Side-chain swaps in a minibinder against a DNA cytosine methyltransferase

Target, a DNA cytosine methyltransferase from Enterobacterales (possibly one domain of it): MKAISLFSGAGGMDVGVQNAGFEIIAANEIDSYACQTYKKNHQNTMLYEGDILSYLDELEKYKGVDLVVGGPPCQGFSVAGRMNLDDPRSKLVFSYCDVVKRVMPRAFIMENVKSLATLDKFKGIREEIFRRMNSLGYGLSMVILNAKDFGVPQSRERMFLLGILGENKEITSADFEVKKRKKQFLCVRLLFI

Starting binder, 63 residues: MKYIPKFLKEEMEKEKQKYKASGGKSSLTASQMMITAPVRAAFKEYDASQAEKKKKKKKKKKN

The predicted pose of the binder on its target:
């Protein structure tokens, strides 16, 4: 099974993806120092160094790949409780969405900080991500995991958004009411981890 | 109370048991361990979804 890695950094998360039995065939990272480390650790991966939007046509060549993974930075989100979708600092999460649209993987996983899942000031961004991904045919699950849940003696919380092709639901104002079932969408209000 | 889907909890428990079996000496970092379960869970759920759709298509053909 094959994967594409976006916002790869030095490739640390990519090792965990390989441990799941995936070959990472292509990656994108803009930071030249991170790319140097990535190349040393992932010699068989095609690394596209630079702005992700400059590589959309190249990445489309991987259309139908099994998995897209990535952790777009959440820099540029407004602090004042307003969310501005036109703010350049919020565009990177939507660049992730643009690649998913071009590639249409069987599944995608977006990793981010816990606050993207939990803070009201990011509600507009969450809802727009959900709208875009659901319209492409993905069923969505947003969870907060802690390294302690794996028995590791570290507290490290991360948000994971899982998208699964062909499991999409119509998005409604009642999506957060799904918390009554074991299958949860926006169940971000109860963060006792 | 955690709102983590059952299909993901099952994969998380498998990774936890692997870590315990290693005596806490896994070569993976905490961040690397945290992505493995979501990846496996997503494809387990995808496969289950595809099997369900195939059953529904067969049922419609018989009518």
């Amino acid at each position: 099974m094959k994967a594409i890695s976006l916002f790869s950094g030095a490739g640390g998360m990519d090792v965990g993806v390989q441990n799941a039995g995936f070959e990472i065939i292509a990656a994108n990272e803009i930071d030249s120092y991170a790319c140097q480390t990535y190349k040393k650790n992932h010699q068989n991966t095609m690394l596209y160094e630079g702005d992700i939007l400059s590589y959309l046509d190249e990445l489309e060549k991987y259309k139908g790949v099994d998995l897209v993974v990535g952790g777009p930075p959440c820099q540029g989100f407004s602090v004042a409780g307003r969310m501005n979708l036109d703010d350049p600092r919020s565009k990177l999460v939507f660049s992730y969405c643009d690649v998913v649209k071009r590639v249409m993987p069987r599944a995608f996983i977006m990793e981010n900080v816990k606050s993207l899942a939990t803070l009201d000031k990011f509600k507009g961004i969450r809802e727009e991500i959900f709208r875009r991904m659901n319209s492409l045919g993905y069923g969505l699950s947003m969870v907060i995991l802690n390294a302690k849940d794996f028995g590791v003696p570290q507290s490290r919380e991360r948000m994971f958004l899982l998208g699964i092709l062909g499991e999409n639901k119509e998005i409604t104002s009642a999506d957060f009411e799904v918390k009554k079932r074991k299958k949860q969408f926006l169940c971000v209000r109860l963060l006792f981890i | 109370m955690k709102y983590i889907p059952k299909f993901l909890k099952e994969e998380m428990e498998k990774e936890k048991q692997k870590y315990k079996a290693s005596g806490g000496k896994s070569s993976l970092t905490a961040s690397q361990m945290m992505i493995t379960a979501p990846v496996r869970a997503a494809f387990k759920e995808y496969d289950a979804s595809q099997a369900e759709k195939k059953k529904k298509k067969k049922k419609k053909k018989k009518n």

The site was a largely hydrophobic surface, where target helix residues from Gly12 to Ala20 lay beside strands bearing Leu67, Ile109, Leu145, Phe160 and Leu162. The binder's second helix ran across it, and its first helix lay along target Val143, Leu145 and Phe150. All structures and outcomes here were computed from predicted interfaces, and none was measured. Each mutant was built on and compared with the baseline, the best design up to that point.

1. The first mutant changed methionine 33 to isoleucine and tyrosine 46 to arginine, both in the second helix. Met33 had touched target Val152, and Tyr46 target Arg106 and Ile164. The model found this mutant far less likely to bind and could not place it reliably. An arginine beside Arg106 might have been repelled, but there were no trustworthy contacts to show it.

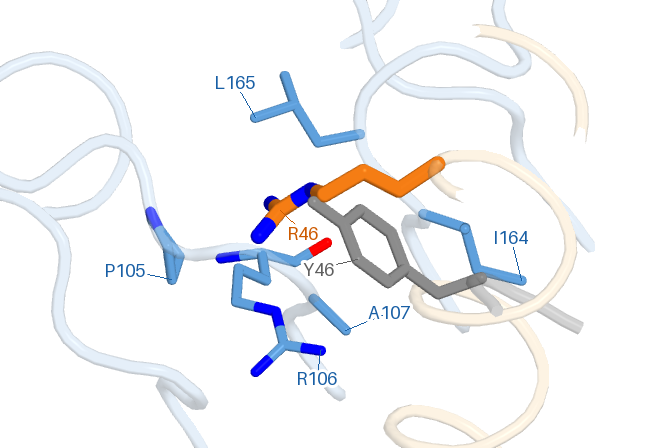
Tyrosine 46 to arginine, laid onto the baseline pose near target Arg106 and Ile164, with the old side chain gray, the new one orange and target residues blue. In every panel, a dashed line is a polar contact in that particular model; only those that persist from model to model count as bonds in the text.

2. Methionine 12 to tryptophan was paired with phenylalanine 43 to arginine. In the first helix, Met12 had rested on target Leu145, Asp149 and Phe150; in the second, Phe43 had reached target Met1, Phe22, Asp66, Leu67, Arg106 and Ala107. The modelled interface held about level, and the baseline stayed. Trp12 hydrogen-bonded to Asp149 and added target Ile193, while Arg43 kept only Met1 and Phe22. A gain at one end may have offset a loss at the other.

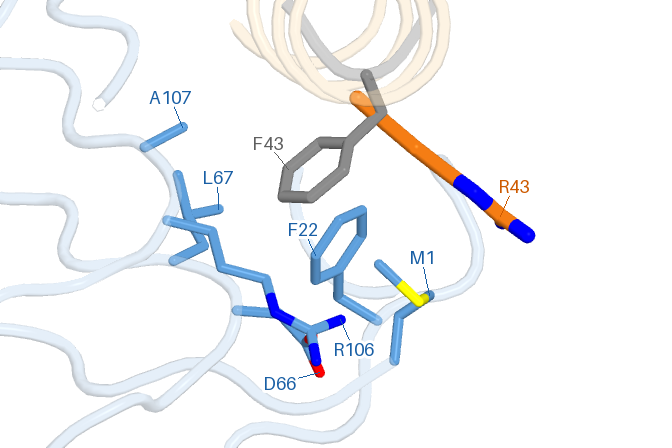
Phenylalanine 43 to arginine, with target Met1, Phe22, Leu67 and Arg106.

3. Next came glutamine 32 to methionine and serine 49 to lysine. Gln32, early in the second helix, had hydrogen-bonded to the backbone of target Gly12 and touched Val15; Ser49 had lain against target Glu167. The modelled interface deteriorated sharply. The binder took a different pose, with Met32 among target Met13, Val69, Ile109 and Phe160 and Lys49 lacking a stable partner. Losing the glutamine's hydrogen bond may have freed the helix to move.

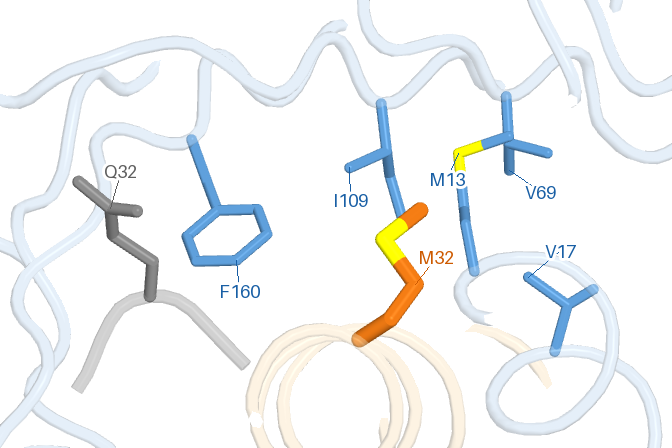
Glutamine 32 to methionine, with the baseline laid onto the mutant's pose, near target Met13, Val69, Ile109 and Phe160.

4. This mutant took glutamine 32 to proline and alanine 42 to valine. Gln32 had been bonded to target Gly12, and Ala42 had only grazed target Ala107, Leu162 and Ile164. By the model, binding became much less likely. The pose shifted, leaving Pro32 on target Met13 and Val42 without a lasting contact. Proline cannot donate a hydrogen bond, and valine may have been too bulky for its spot.

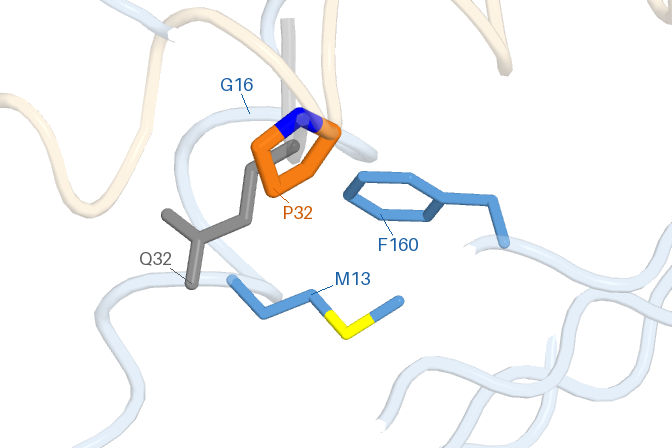
Glutamine 32 to proline, with the baseline laid onto the mutant's pose, near target Met13, Gly16 and Phe160.

5. The swaps were isoleucine 35 to tyrosine and glutamine 50 to tryptophan. Ile35 had sat among target Met13, Gly16, Val17, Ile109 and Phe160, while Gln50 had brushed target Leu165. The modelled interface deteriorated. Tyr35 hydrogen-bonded to target Glu111 and Trp50 to the Leu165 backbone, but position 35 lost Val17 and Ile109, and binder Gln32 lost its bond to Gly12. The new bonds apparently did not make up for a poorer fit in the pocket.

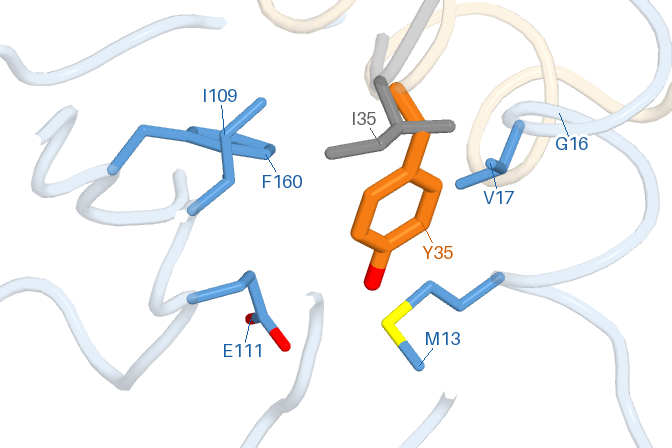
Isoleucine 35 to tyrosine, with target Val17, Ile109, Glu111 and Phe160.

6. Proline 5 to serine accompanied glutamine 32 to threonine. Pro5, in the first helix, had skimmed target Val143, and Gln32 had held the target Gly12 backbone. The mutant was far less likely to bind, by the model. In its altered pose, Thr32 met target Met13 and Gly16, and Ser5 grazed target Lys169. Threonine is polar but probably too short to replace glutamine. Every swap at 32 so far had removed the bond and moved the binder, though none came alone.

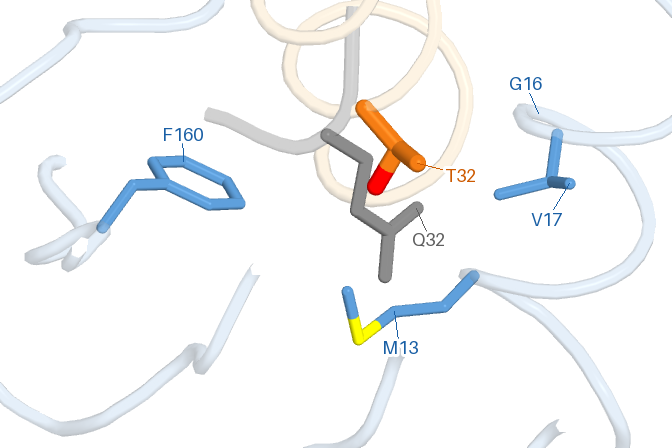
Glutamine 32 to threonine, with the baseline laid onto the mutant's pose, near target Met13 and Gly16.

7. At the binder's N-terminus, methionine 1 went to valine and tyrosine 3 to histidine. Met1 had had no consistent partner, whereas Tyr3 had leaned on target Cys187 and Leu190. Predicted binding became less likely. Neither new residue engaged the target, so the smaller, more polar histidine had probably given up useful hydrophobic contact.

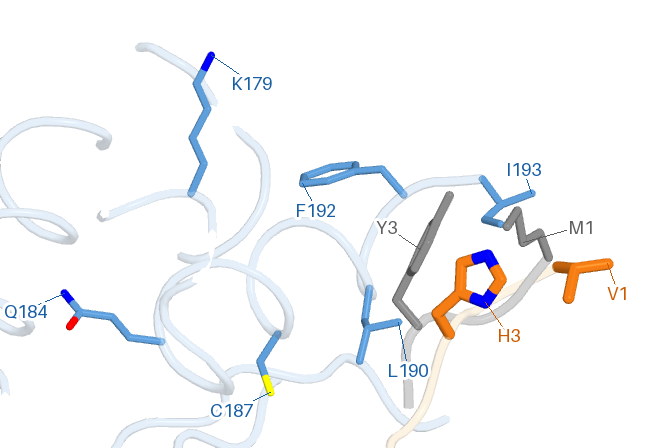
Tyrosine 3 to histidine and methionine 1 to valine, with target Cys187 and Leu190.

8. Proline 5 to arginine was combined with glutamate 45 to methionine. Pro5 had scarcely reached target Val143; Glu45, in the second helix, had lain against target Ile164 and close to the like charge of Glu167. The modelled interface improved, and this mutant became the baseline. Met45 kept Ile164 without the repulsion. Arg5 and binder Ile4 met target Leu191, and binder Leu8 and Lys9 reached Ile193, although Tyr3 left Leu190. Charge relief, the resettled first helix or both could have been responsible.

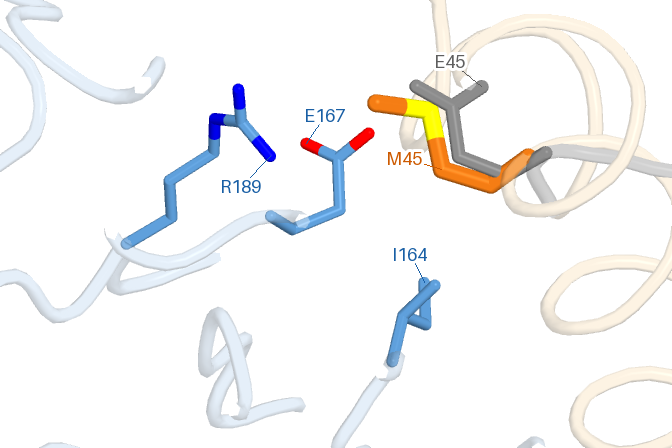
Glutamate 45 to methionine, with target Ile164, Glu167 and Arg189.

9. Two second-helix swaps followed, arginine 40 to isoleucine and lysine 56 to asparagine. Arg40 had rested on target Ala20, and Lys56 had lightly touched target Glu170. The model rated binding far less likely and gave no dependable pose. Each swap removed a positive charge, but such sparse contacts did not explain so large a drop.

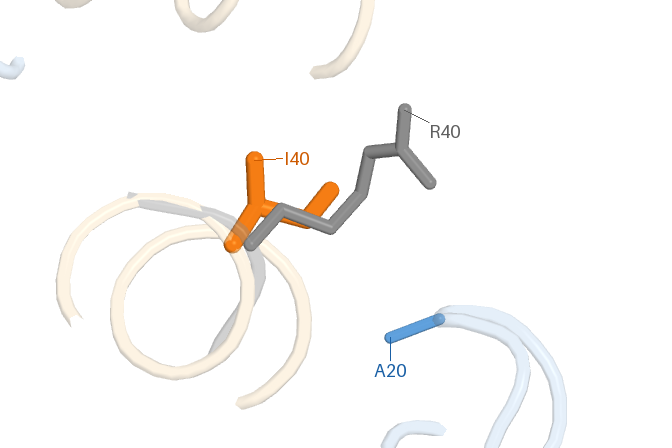
Arginine 40 to isoleucine, with target Ala20.

10. Here lysine 2 went to alanine and tyrosine 46 to valine. Lys2 had no regular partner in this baseline, and Tyr46 had covered target Arg106 and Ile164. The modelled interface was essentially unchanged, and the baseline was kept. Ala2 brushed target Arg189, and Val46 only grazed Arg106, Ala107 and Ile164. The aromatic ring at 46 therefore seemed dispensable.

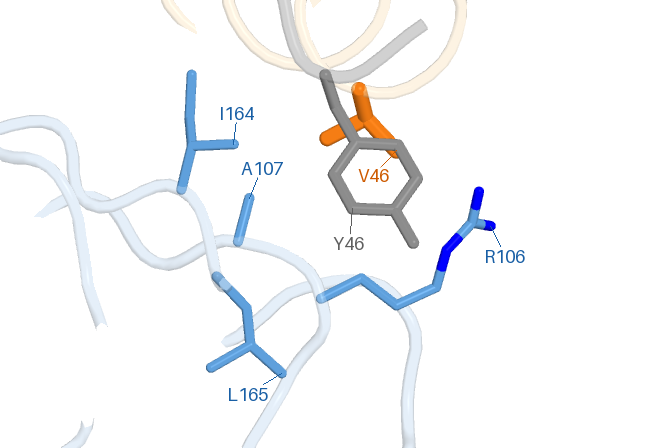
Tyrosine 46 to valine, with target Arg106, Ala107 and Ile164.

11. In the first helix, leucine 8 went to valine and methionine 12 to serine. Leu8 had touched target Val143 and Ile193, and Met12 target Leu145, Phe150 and Ile193. The modelled interface deteriorated greatly. Val8 lay on Val143 and Leu145, Ser12 kept only Phe150, and neither reached Ile193. Shortening both side chains probably left this hydrophobic patch poorly covered.

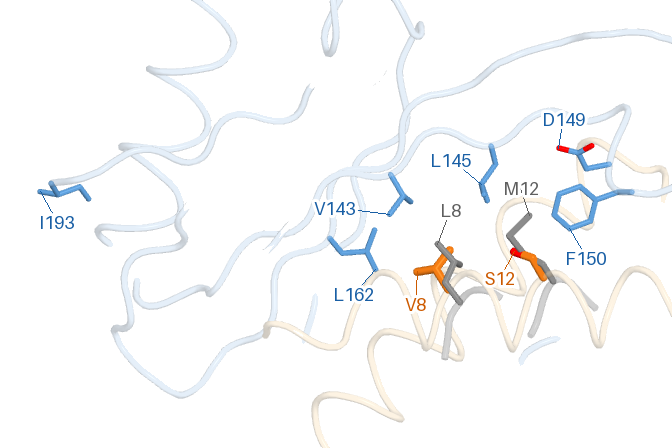
Leucine 8 to valine and methionine 12 to serine, with target Val143, Leu145, Phe150 and Ile193.

12. Leucine 8 to phenylalanine came with lysine 53 to glutamine. Leu8 had bridged target Val143 and Ile193, and Lys53 had hydrogen-bonded to the target Gly166 backbone. This mutant was less likely to bind, by the model. Gln53 preserved the bond, but Phe8 traded Ile193 for Leu145, and binder Ile4 lost Leu191. Since valine had done the same, leucine's shape may have mattered more than bulk.

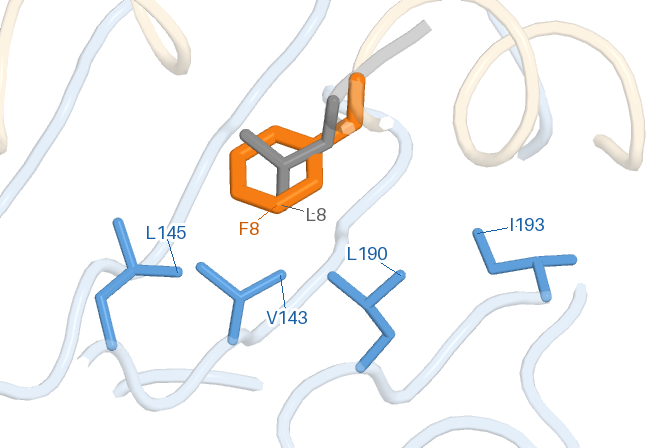
Leucine 8 to phenylalanine, with target Val143, Leu145 and Ile193.

13. Midway along the second helix, proline 38 went to alanine and arginine 40 to lysine. Pro38 had touched target Leu145, and Arg40 target Ala20. The model judged binding more likely, and both swaps joined the baseline. Ala38 only brushed target Ile109 and Leu162, and Lys40 stayed on Ala20. Elsewhere, binder Ile4 moved from Leu191 to Leu162, Leu28 gained Asn19 and Ala30 gained Ala147. Removing a proline may have relaxed the helix, though neither swap was tested alone.

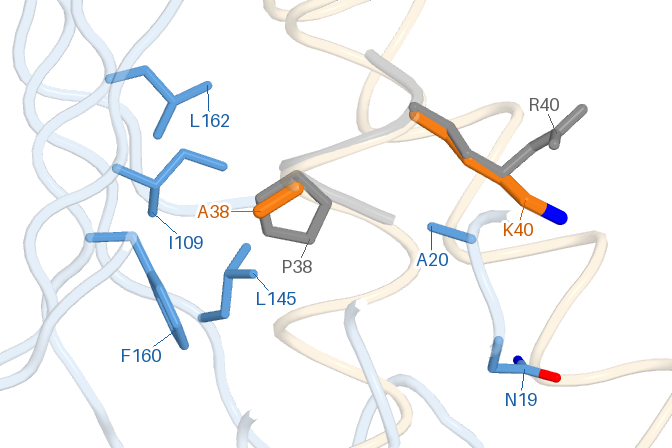
Proline 38 to alanine and arginine 40 to lysine, with target Ala20, Ile109, Leu145 and Leu162.

14. This mutant carried methionine 1 to tyrosine and alanine 42 to glycine. Binder Met1 had by now settled against target Leu140, Ser141, Ile164 and Glu167, and Ala42 lay just within reach of target Ile109, Leu162 and Ile164. Predicted binding became far less likely, with no credible pose. Glycine may have loosened the helix, or the rigid tyrosine may not have fitted where methionine did.

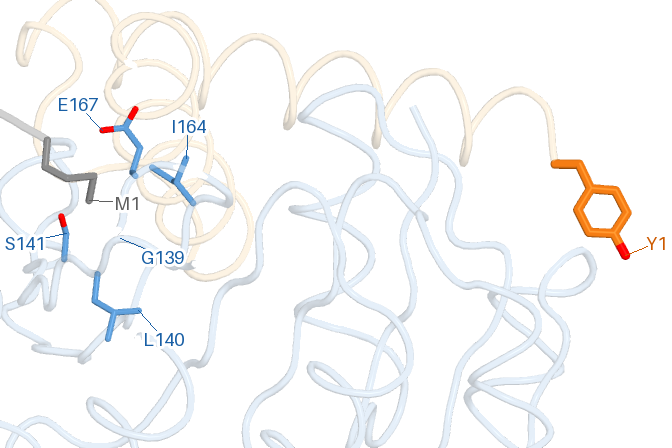
Methionine 1 to tyrosine, laid onto the baseline pose near target Leu140, Ser141, Ile164 and Glu167.

15. Lysine 40 to isoleucine was joined by methionine 45 to tyrosine. Lys40 had lain on target Ala20, and Met45 on target Ile164 and Glu167. The modelled interface deteriorated severely. Both new residues kept those partners, and Tyr45 even hydrogen-bonded to Glu167, but binder Leu8 and Met12 lost Ile193 and Lys16 lost Phe150. The local contacts did not explain the fall, although isoleucine at 40 had also featured in mutant 9.

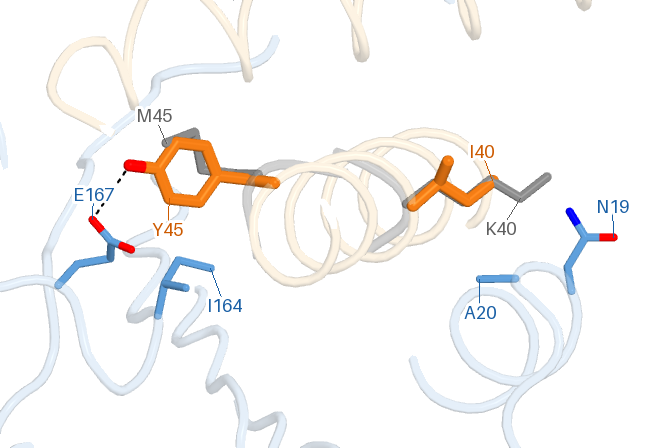
Lysine 40 to isoleucine and methionine 45 to tyrosine, with target Ala20, Ile164 and Glu167.

The best design was mutant 13, carrying Arg5, Ala38, Lys40 and Met45. It was more likely to bind than the starting binder, by the model, and its interface was predicted with confidence.

Final sequence: MKYIRKFLKEEMEKEKQKYKASGGKSSLTASQMMITAAVKAAFKMYDASQAEKKKKKKKKKKN

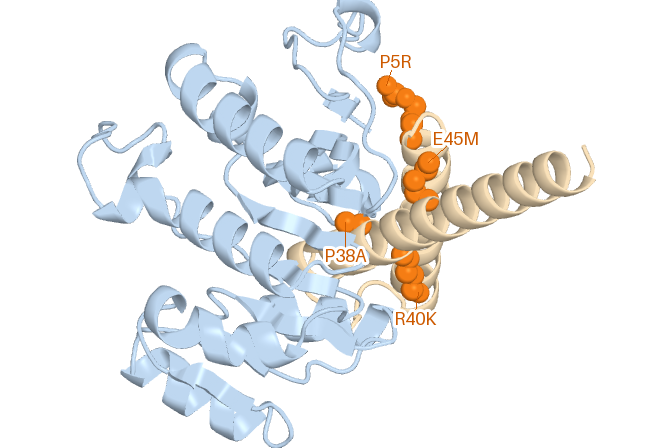
The final complex, with the target pale blue, the binder pale orange and the side chains that differ from the start as orange spheres.

For this target, the predictions favored a hydrophobic second-helix face, with binder Met34, Ile35 and Val39 covering target Phe160, Ile109 and Leu67. Beside it, binder Gln32 and Thr36 hydrogen-bonded to the backbones of target Gly12 and Gly16. The first helix did best with leucine at 8 and a large nonpolar residue at 12, over target Val143, Leu145, Phe150 and Ile193. Also favored were an uncharged, flexible side chain at 45 near target Glu167, alanine at 38 and 42, and a long basic residue at 40. Positions 43 and 46 appeared more forgiving, although arginine at 46 was suspect.

With the caveat that all swaps came in pairs, the predictions argued against replacing Gln32, putting tyrosine at 35 or isoleucine at 40, and shrinking 8 and 12 together. Extra hydrogen bonds did not rescue mutants that lost hydrophobic packing.